User: The target is the quinol monooxygenase YgiN from Saccharopolyspora: MNEVALMWEVRVVPGEQHRLLDWAREHAVPAVRAAGCRDVRLYRSEQQRVVLIAHFAAAEAPVLPEPPPHLAARPPHQWTFDRVL

The starting design is an antibody Fv: VH: EVQLVQSGAEVKKPGESLKISCKGSGYRFSRYPIGWVRQMPGKGLEWMGIIAPSQSLTRYSPSFQGQVTISADKSISTAYLQWSSLKASDTAMYYCARNGGQGWDYYGIAYWGQGTLVTVSS VL: QSVLTQPPSVSGAPGQRVTISCTGSSSNIGAYYWVHWYQQLPGTAPKLLIYGNDDRPSGVPDRFSGSKSGTSASLAITGLQSEDEADYYCQSYDDSLDAKVFGGGTKLTVL

Computed backbone of the complex, before any changes:
Amino acid sequence: MNEVALMWEVRVVPGEQHRLLDWAREHAVPAVRAAGCRDVRLYRSEQQRVVLIAHFAAAEAPVLPEPPPHLAARPPHQWTFDRVL
Amino acid sequence: EVQLVQSGAEVKKPGESLKISCKGSGYRFSRYPIGWVRQMPGKGLEWMGIIAPSQSLTRYSPSFQGQVTISADKSISTAYLQWSSLKASDTAMYYCARNGGQGWDYYGIAYWGQGTLVTVSS
Amino acid sequence: QSVLTQPPSVSGAPGQRVTISCTGSSSNIGAYYWVHWYQQLPGTAPKLLIYGNDDRPSGVPDRFSGSKSGTSASLAITGLQSEDEADYYCQSYDDSLDAKVFGGGTKLTVL
């Protein structure tokens, strides 16, 4: 019950989703792993979104680095959620 | 509601140390980076730096690197701005300020403390 | 010297439209960093007025609007009212300084 989920989301400039995904693989995923995540998954949508979800047991979720701003249609955001089930 | 409440005004002499505080309430303090902004009398706003309390990770504007220390105590939801040796040029209003989101994000500085006036004179 | 350049002052009569410019460079606004705007009424803390170039926080009237083009941004105020008399600051991020940067501020006077 101490588990925390980190959700990180960015709306991507049309046509730039593959570049944002490459950036996330190179920078965001290693950052959550270095902070001690239990797992991390990276998702994309047809609506030009990229989502990272990572789980942490006792460790606190990190503040993720920002992607190159020309790839984002809106500022990326992240939130943490406490597990309730 | 999110509130940032700062410590009271300070009158100091050059060479003295000082640590001012900013207590956050109405949110999970350790989950949101919090920064500091200086405003010298009659002048504009200057971004000083920011701390992510969850990692105790700080970032400073080059103008303030080595000039001040930013820290936080998660157990009492409080951020600090500290000088080891004040100068007369440190006379200013100091605001703590929290981003609108939990990351380093570029949403802007959505929540501001009331300010702490620091006066340094002999 | 401010990294972002704003006119020191602007003025307008009640009901008029005024604009406040914010001129940056290729290392900040021109590098696609977002522009935010703050209003500071006399004797008070700054208040976020516009974020992400053109978005308004809840409670900010739609007569305030922002825009960005190239290396510059603009804040427009329509239907000018006496309570709009304040200092206005733009803010962005500069990648050569690796820091948030403010404009020098613009004093708006309502005639």
């Amino acid at each position: 019950m101490n588990e925390v989920a980190l959700m990180w989301e960015v709306r991507v400039v049309p046509g730039e989703q593959h570049r944002l995904l490459d950036w996330a693989r190179e920078h965001a995923v290693p950052a959550v792993r270095a902070a001690g995540c239990r797992d991390v998954r990276l998702y994309r949508s047809e609506q030009q979104r990229v989502v990272l979800i990572a789980h942490f047991a006792a460790a606190e979720a990190p503040v993720l680095p920002e992607p190159p701003p020309h790839l984002a249609a809106r500022p990326p955001h992240q939130w943490t959620f406490d597990r309730v089930l | 509601e999110v509130q940032l409440v700062q410590s009271g005004a300070e009158v100091k002499k050059p060479g003295e140390s000082l640590k001012i505080s900013c207590k956050g309430s109405g949110y999970r303090f350790s989950r949101y980076p919090i920064g500091w902004v200086r405003q010298m009398p009659g002048k504009g706003l200057e971004w000083m730096g920011i701390i992510a309390p969850s990692q105790s990770l700080t970032r400073y504007s080059p103008s303030f690197q080595g000039q001040v220390t930013i820290s936080a105590d998660k157990s009492i939801s409080t951020a600090y701005l500290q000088w080891s040796s004040l100068k007369a040029s440190d006379t200013a209003m100091y605001y703590c300020a929290r981003n609108g989101g939990q990351g380093w994000d570029y949403y802007g500085i959505a929540y501001w403390g009331q300010g702490t006036l620091v006066t340094v004179s002999s | 010297q401010s990294v972002l350049t704003q006119p020191p002052s602007v003025s307008g009569a009640p009901g008029q439209r005024v604009t406040i410019s914010c001129t940056g460079s290729s290392s900040n606004i021109g590098a696609y960093y977002w522009v935010h705007w703050y209003q500071q009424l006399p004797g008070t803390a700054p208040k976020l007025l516009i974020y992400g170039n053109d978005d308004r926080p809840s409670g900010v009237p739609d007569r305030f609007s922002g825009s960005k083009s190239g290396t510059s941004a603009s804040l427009a105020i329509t239907g000018l009212q006496s309570e709009d008399e304040a200092d206005y600051y733009c803010q962005s991020y500069d990648d050569s300084l690796d820091a948030k940067v403010f404009g020098g501020g613009t004093k708006l006077t309502v005639l």

How does it sit on the target?

Reply: The structures and all effects on binding described here come from computation, not experiment. Numbering is sequential along each chain.

Heavy-chain Arg28 and Arg31 form salt bridges with target Asp82, while heavy-chain Ser30, Ser54 and Lys74 surround target Glu60. CDR-H3 reaches target Val63, Glu66 and the strand from His77 to Thr80. Light-chain aromatics cover target Pro69, His70, Arg74 and Pro75, and light-chain Asp55 pairs with that arginine. This design is the reference until a variant outperforms it.

User: What does heavy-chain S54N+Q102K do?

Reply: It is disfavored by the calculation. In the reference, Ser54 rests against target Glu60, while Gln102 lies on target Gln78 and Trp79 and hydrogen-bonds to the Thr80 backbone. The variant has no reliable pose, and neither substitution can be singled out.

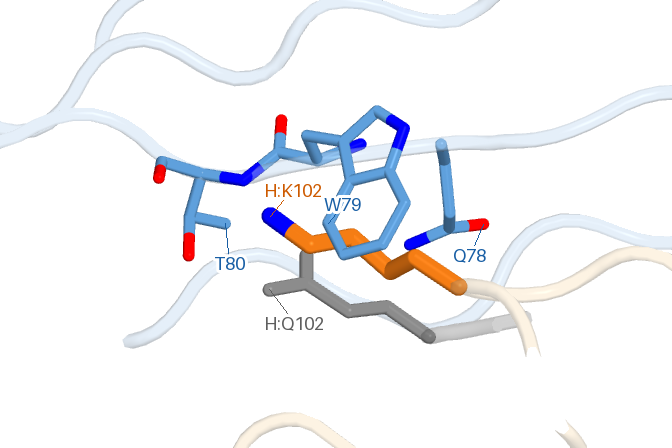
Heavy-chain Q102K overlaid on the reference pose, with the old side chain gray, the new one orange, and target Gln78, Trp79 and Thr80 blue. Each close-up shows one of several predicted models, with close polar atoms joined by dashes; only those that persist from model to model count as bonds in the text.

User: And heavy-chain S54R alone?

Reply: It scores below the reference. Arginine might seem a natural partner for target Glu60, but the modelled placement is uncertain. This CDR-H2 position may simply suit a small side chain.

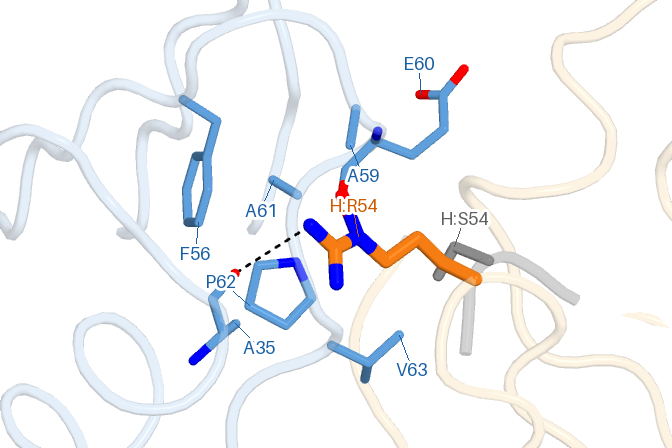
Heavy-chain S54R with target residues including Glu60, Pro62 and Val63.

User: What about heavy-chain Q55W?

Reply: It is a poorer predicted binder. Gln55 touches target Pro62 and Val63 and hydrogen-bonds to the Val63 backbone. Tryptophan's contacts are unresolved, but its bulky ring probably cannot reproduce the amide's bond.

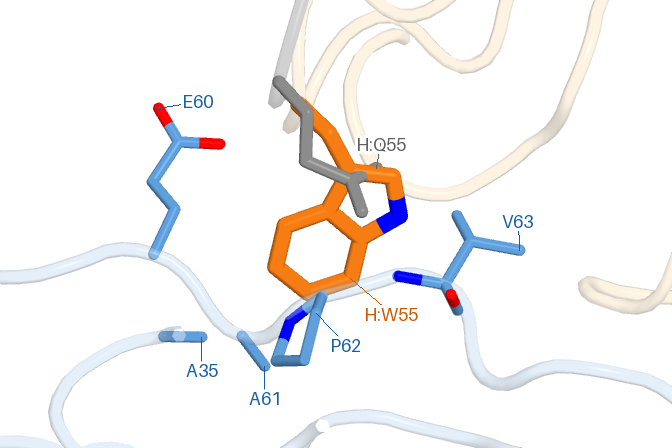
Heavy-chain Q55W overlaid on the reference pose, near target Pro62 and Val63.

User: Heavy-chain R28N with light-chain A31W+Y32Q?

Reply: The combination underperforms in silico. It removes the charge that pairs Arg28 with target Asp82 and the Tyr32 ring that covers target Pro69 and His70, while enlarging Ala31, which only grazes Pro69. Without a dependable pose, the cause stays open.

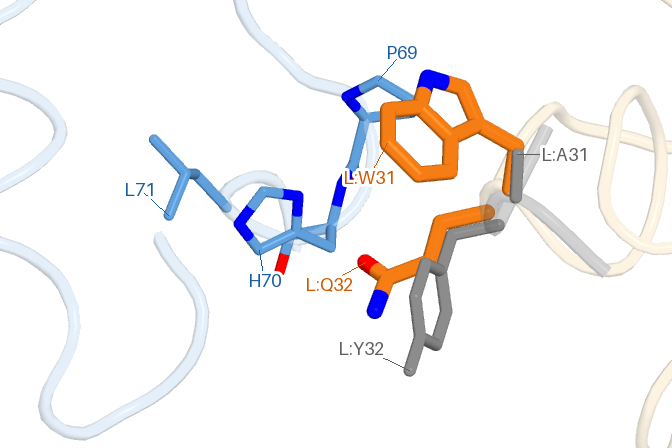
Light-chain A31W+Y32Q overlaid on the reference pose, near target Pro69, His70 and Leu71.

User: How does heavy-chain Q102Y fare?

Reply: It comes out behind in the prediction. A ring could in principle stack on target Trp79, but no trustworthy arrangement emerges. Losing glutamine's bond to the target Thr80 backbone is a plausible cost.

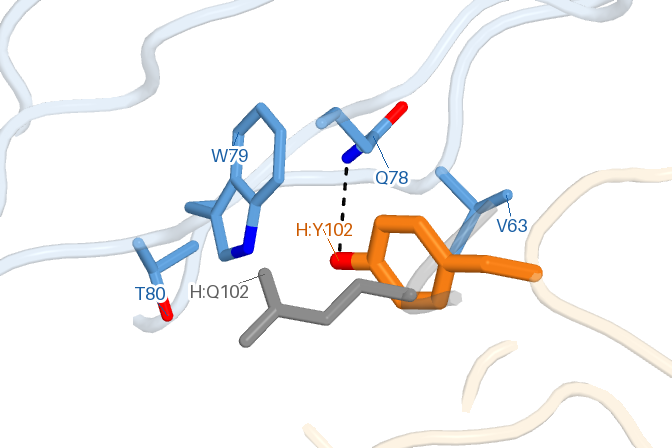
Heavy-chain Q102Y with target Val63, Gln78, Trp79 and Thr80.

User: Heavy-chain Y32V with light-chain Y33M?

Reply: This variant scores below the reference. The heavy-chain tyrosine lies against target Trp79, and the light-chain one against target Pro69. Aromatic faces suit both partners, so either loss could matter, though the new geometry is uncertain.

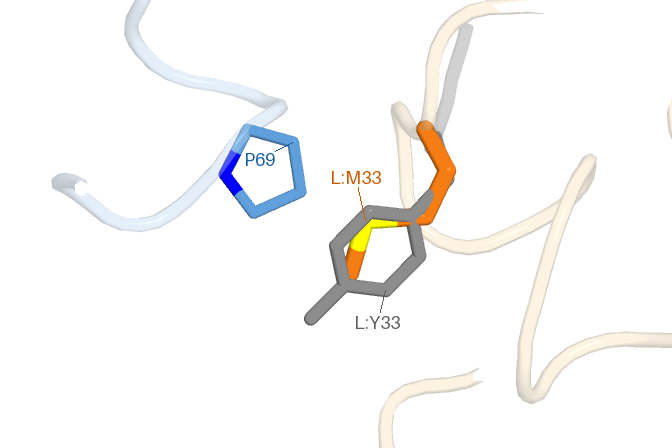
Light-chain Y33M overlaid on the reference pose, beside target Pro69.

User: What about heavy-chain Q102L+D105E?

Reply: The calculation disfavors it and settles on no clear pose. Leucine's side chain cannot hydrogen-bond to target Thr80, and glutamate lengthens an acidic side chain already brushing target Glu66. Either could contribute.

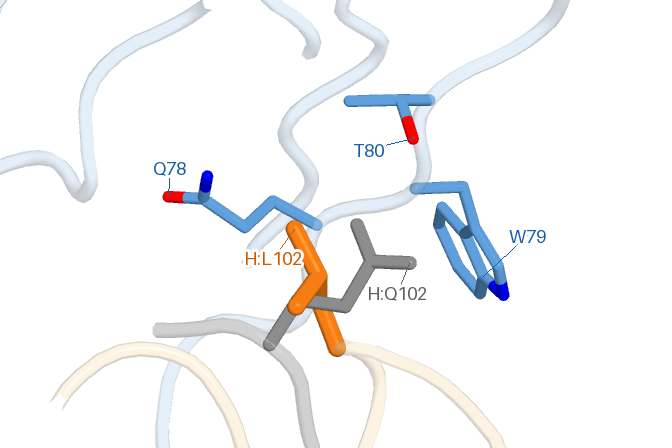
Heavy-chain Q102L with target Gln78, Trp79 and Thr80.

User: And heavy-chain Q55M?

Reply: It underperforms in silico. Methionine is close to glutamine in size but lacks the amide. Although its placement is unreliable, that again suggests the bond to the target Val63 backbone matters.

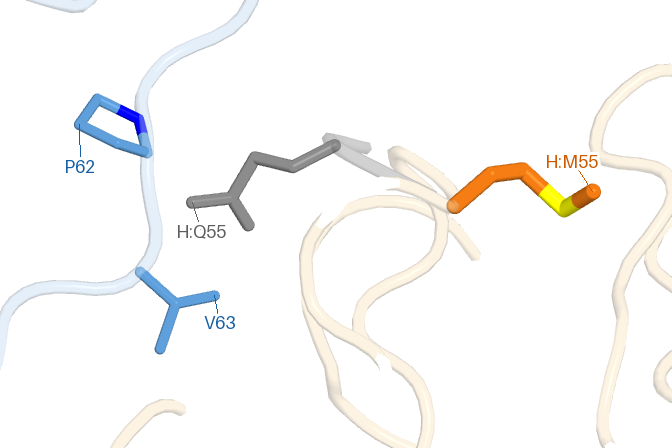
Heavy-chain Q55M overlaid on the reference pose, beside target Pro62 and Val63.

User: What does light-chain A31W+Y32G do?

Reply: It comes out ahead in the prediction and becomes the reference. Trp31 now lies against target Pro69, while Gly32 gives up tyrosine's hold on Pro69 and His70. A broad indole suits proline's ring, and glycine may give it room. Trp31 also appears in an earlier, disfavored variant, so the credit goes to the pair.

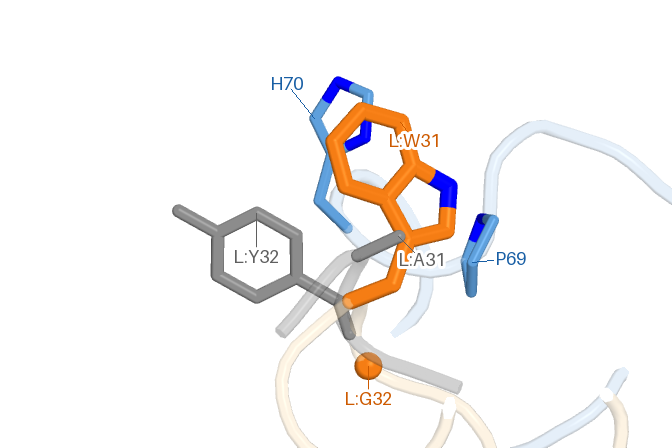
Light-chain A31W+Y32G with target Pro69 and His70.

User: Heavy-chain Q55I?

Reply: It scores far below the new reference, with no dependable pose. Isoleucine cannot make glutamine's side-chain bond to target Val63, and its branching may fit poorly beside target Pro62.

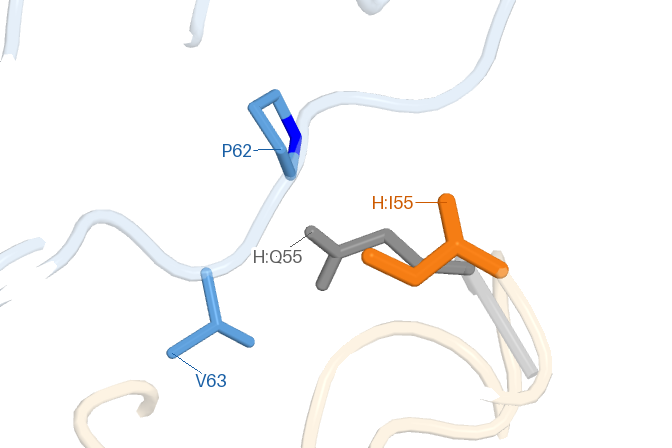
Heavy-chain Q55I overlaid on the reference pose, beside target Pro62 and Val63.

User: How about heavy-chain D105L+Y107D?

Reply: It is about level in the prediction, so the reference stays. Leu105 keeps the backbone hydrogen bond to target Glu66 while removing a nearby like charge, and heavy-chain Tyr106 gains contact with Glu66. However, Asp107 loses tyrosine's packing against target Trp79. The effects may cancel.

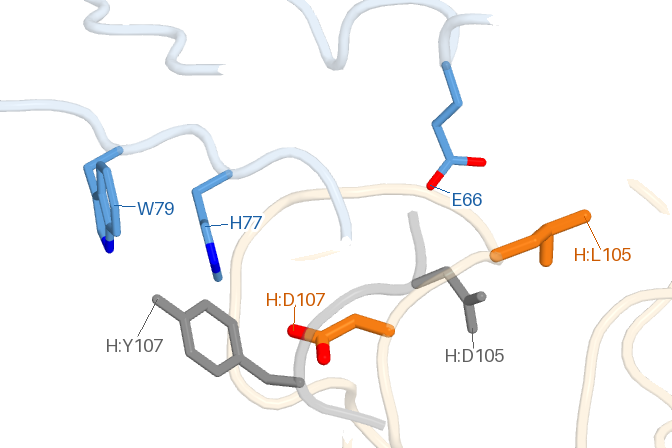
Heavy-chain D105L+Y107D with target Glu66, His77 and Trp79.

User: And heavy-chain G101Q?

Reply: It is a better predicted binder and is carried forward. Glycine hardly reaches target Trp79, whereas glutamine lies against His77 and Trp79 and hydrogen-bonds to the Gln78 backbone. An amide seems well matched to this strand. Heavy-chain Trp104 and Tyr106 also gain hydrogen bonds to target Glu66 and Pro67, respectively, although heavy-chain Tyr107 leaves Trp79.

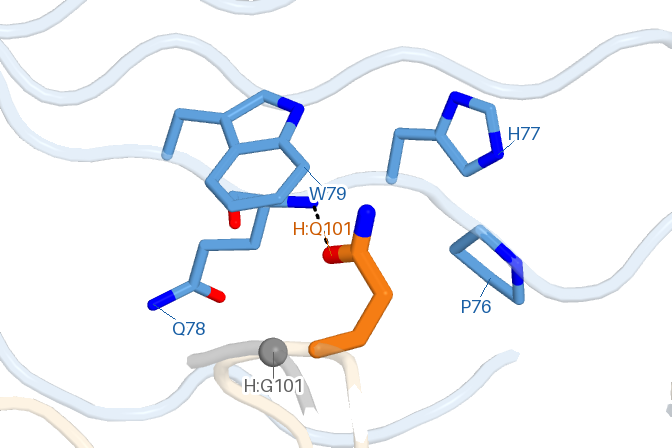
Heavy-chain G101Q with target Pro76, His77, Gln78 and Trp79.

User: What happens with light-chain Y33N?

Reply: It is strongly disfavored by the calculation. Tyr33 rests on target Pro69, and small, polar asparagine probably cannot replace that surface, though the variant's own contacts are unresolved.

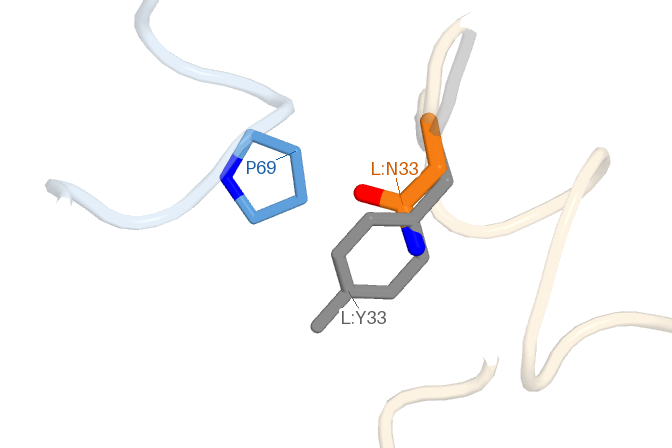
Light-chain Y33N overlaid on the reference pose, beside target Pro69.

User: Heavy-chain G103S+D105L+Y107D?

Reply: It outperforms the reference in silico and replaces it. Ser103 meets target His77, where glycine only skimmed Val63 and Glu66. Leu105 again removes the like charge near Glu66, and Asp107 keeps contact with target Pro75 but loses Pro76. Heavy-chain Gln102 gains a backbone-to-backbone bond with target Gln78, while heavy-chain Gln101 and Tyr106 shed some packing.

Since D105L+Y107D is neutral earlier, Ser103 may tip the balance, but that earlier comparison lacks Gln101, so serine's effect is not isolated.

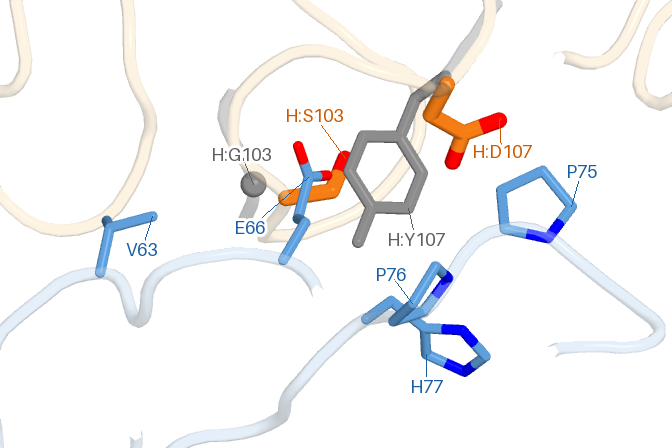
Heavy-chain G103S+Y107D with target Val63, Glu66, Pro75, Pro76 and His77.

User: Heavy-chain Q55F+Q101N with light-chain D55Y?

Reply: This comes out behind in the prediction. Phe55 touches target Ala61 and Pro62 but loses the Val63 backbone bond. Asn101 contacts target His77 and Trp79 without glutamine's hydrogen bond to His77. Light-chain Tyr55 trades the salt bridge with target Arg74 for packing there and hydrogen bonds to target Arg11 and Arg74. The added contacts apparently do not repay the polar ones lost.

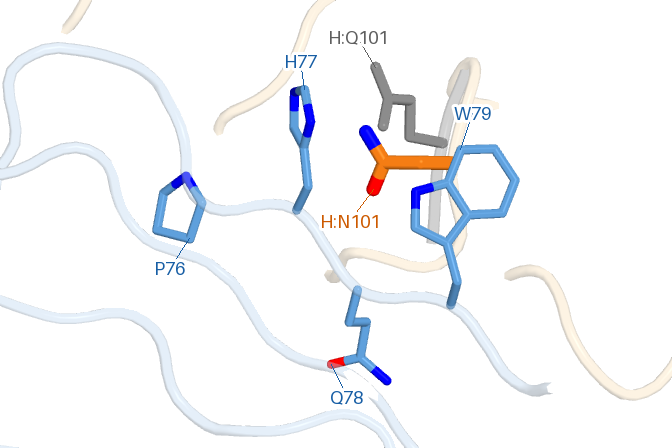
Heavy-chain Q101N with target Pro76, His77, Gln78 and Trp79.

User: What about heavy-chain S30Y+R31K+L105Y?

Reply: It is a far poorer predicted binder. Tyr30 leans on target Glu60 without serine's hydrogen bond. Lys31 still holds target Thr80 but loses the Asp82 salt bridge, perhaps lacking arginine's reach. Tyr105 keeps the backbone bond to target Glu66, yet heavy-chain Gln102 and Ser103 lose contacts along the target strand. No single substitution can take the blame.

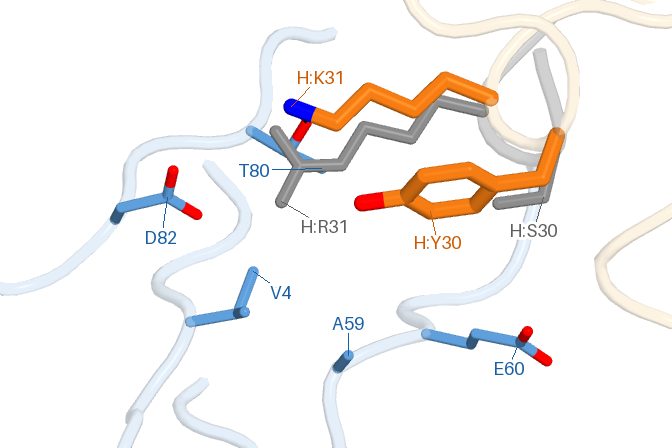
Heavy-chain S30Y+R31K with target residues including Glu60, Thr80 and Asp82.

User: Heavy-chain S30H+W104R with light-chain W34L?

Reply: It scores far below the reference and cannot be placed reliably. In the reference, Ser30 bonds to target Glu60, Trp104 covers target Val63 and Glu66, and light-chain Trp34 spans target Pro69 and Ala72 through Pro75, bonding to the Ala73 backbone. Losing both indoles probably removes much packing, but the effects cannot be separated.

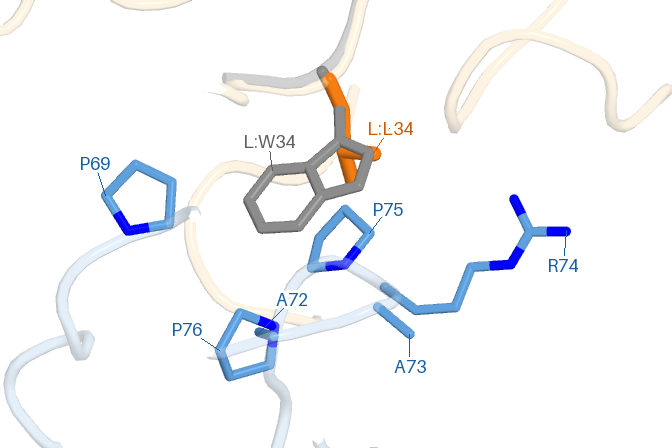
Light-chain W34L overlaid on the reference pose, near target Pro69 and Ala72 through Pro76.

User: Which design is best overall, and what does this target want?

Reply: The best carries heavy-chain G101Q+G103S+D105L+Y107D and light-chain A31W+Y32G. It is a far better predicted binder than the start, with a confidently modelled interface.

Its sequence is: VH: EVQLVQSGAEVKKPGESLKISCKGSGYRFSRYPIGWVRQMPGKGLEWMGIIAPSQSLTRYSPSFQGQVTISADKSISTAYLQWSSLKASDTAMYYCARNGQQSWLYDGIAYWGQGTLVTVSS VL: QSVLTQPPSVSGAPGQRVTISCTGSSSNIGWGYWVHWYQQLPGTAPKLLIYGNDDRPSGVPDRFSGSKSGTSASLAITGLQSEDEADYYCQSYDDSLDAKVFGGGTKLTVL

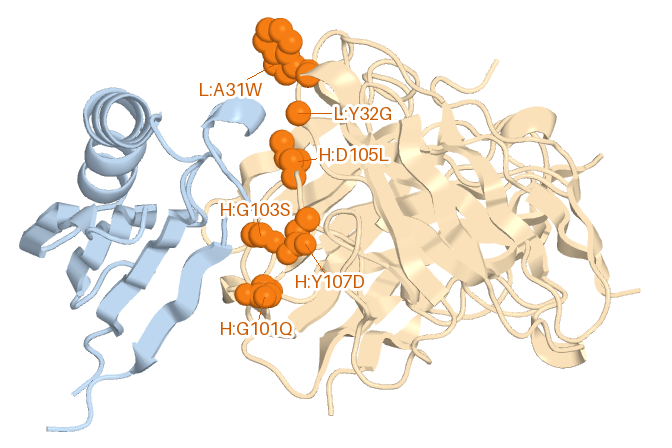
The whole final complex, with the target pale blue, the binder pale orange and side chains that differ from the start as orange spheres.

The predictions favor amides that hydrogen-bond to the target: heavy-chain Gln55 at the Val63 backbone, and heavy-chain Gln101 and Gln102 along His77 to Thr80, with small Ser103 alongside. They favor aromatics around target Pro69, supplied by light-chain Trp31, Tyr33 and Trp34. Near target Glu66, the best design has heavy-chain Trp104, Tyr106 and an uncharged Leu105. It also keeps complementary charges: heavy-chain Arg28 and Arg31 at target Asp82, heavy-chain Lys74 at target Glu60, and light-chain Asp54 and Asp55 at target Arg74.

The clearest things to avoid, by these predictions, are hydrophobic replacements for heavy-chain Gln55, tyrosine for heavy-chain Gln102, arginine for heavy-chain Ser54 and asparagine for light-chain Tyr33. Giving up the salt bridges or the interface tryptophans also looks unfavorable, though that evidence comes only from combined substitutions.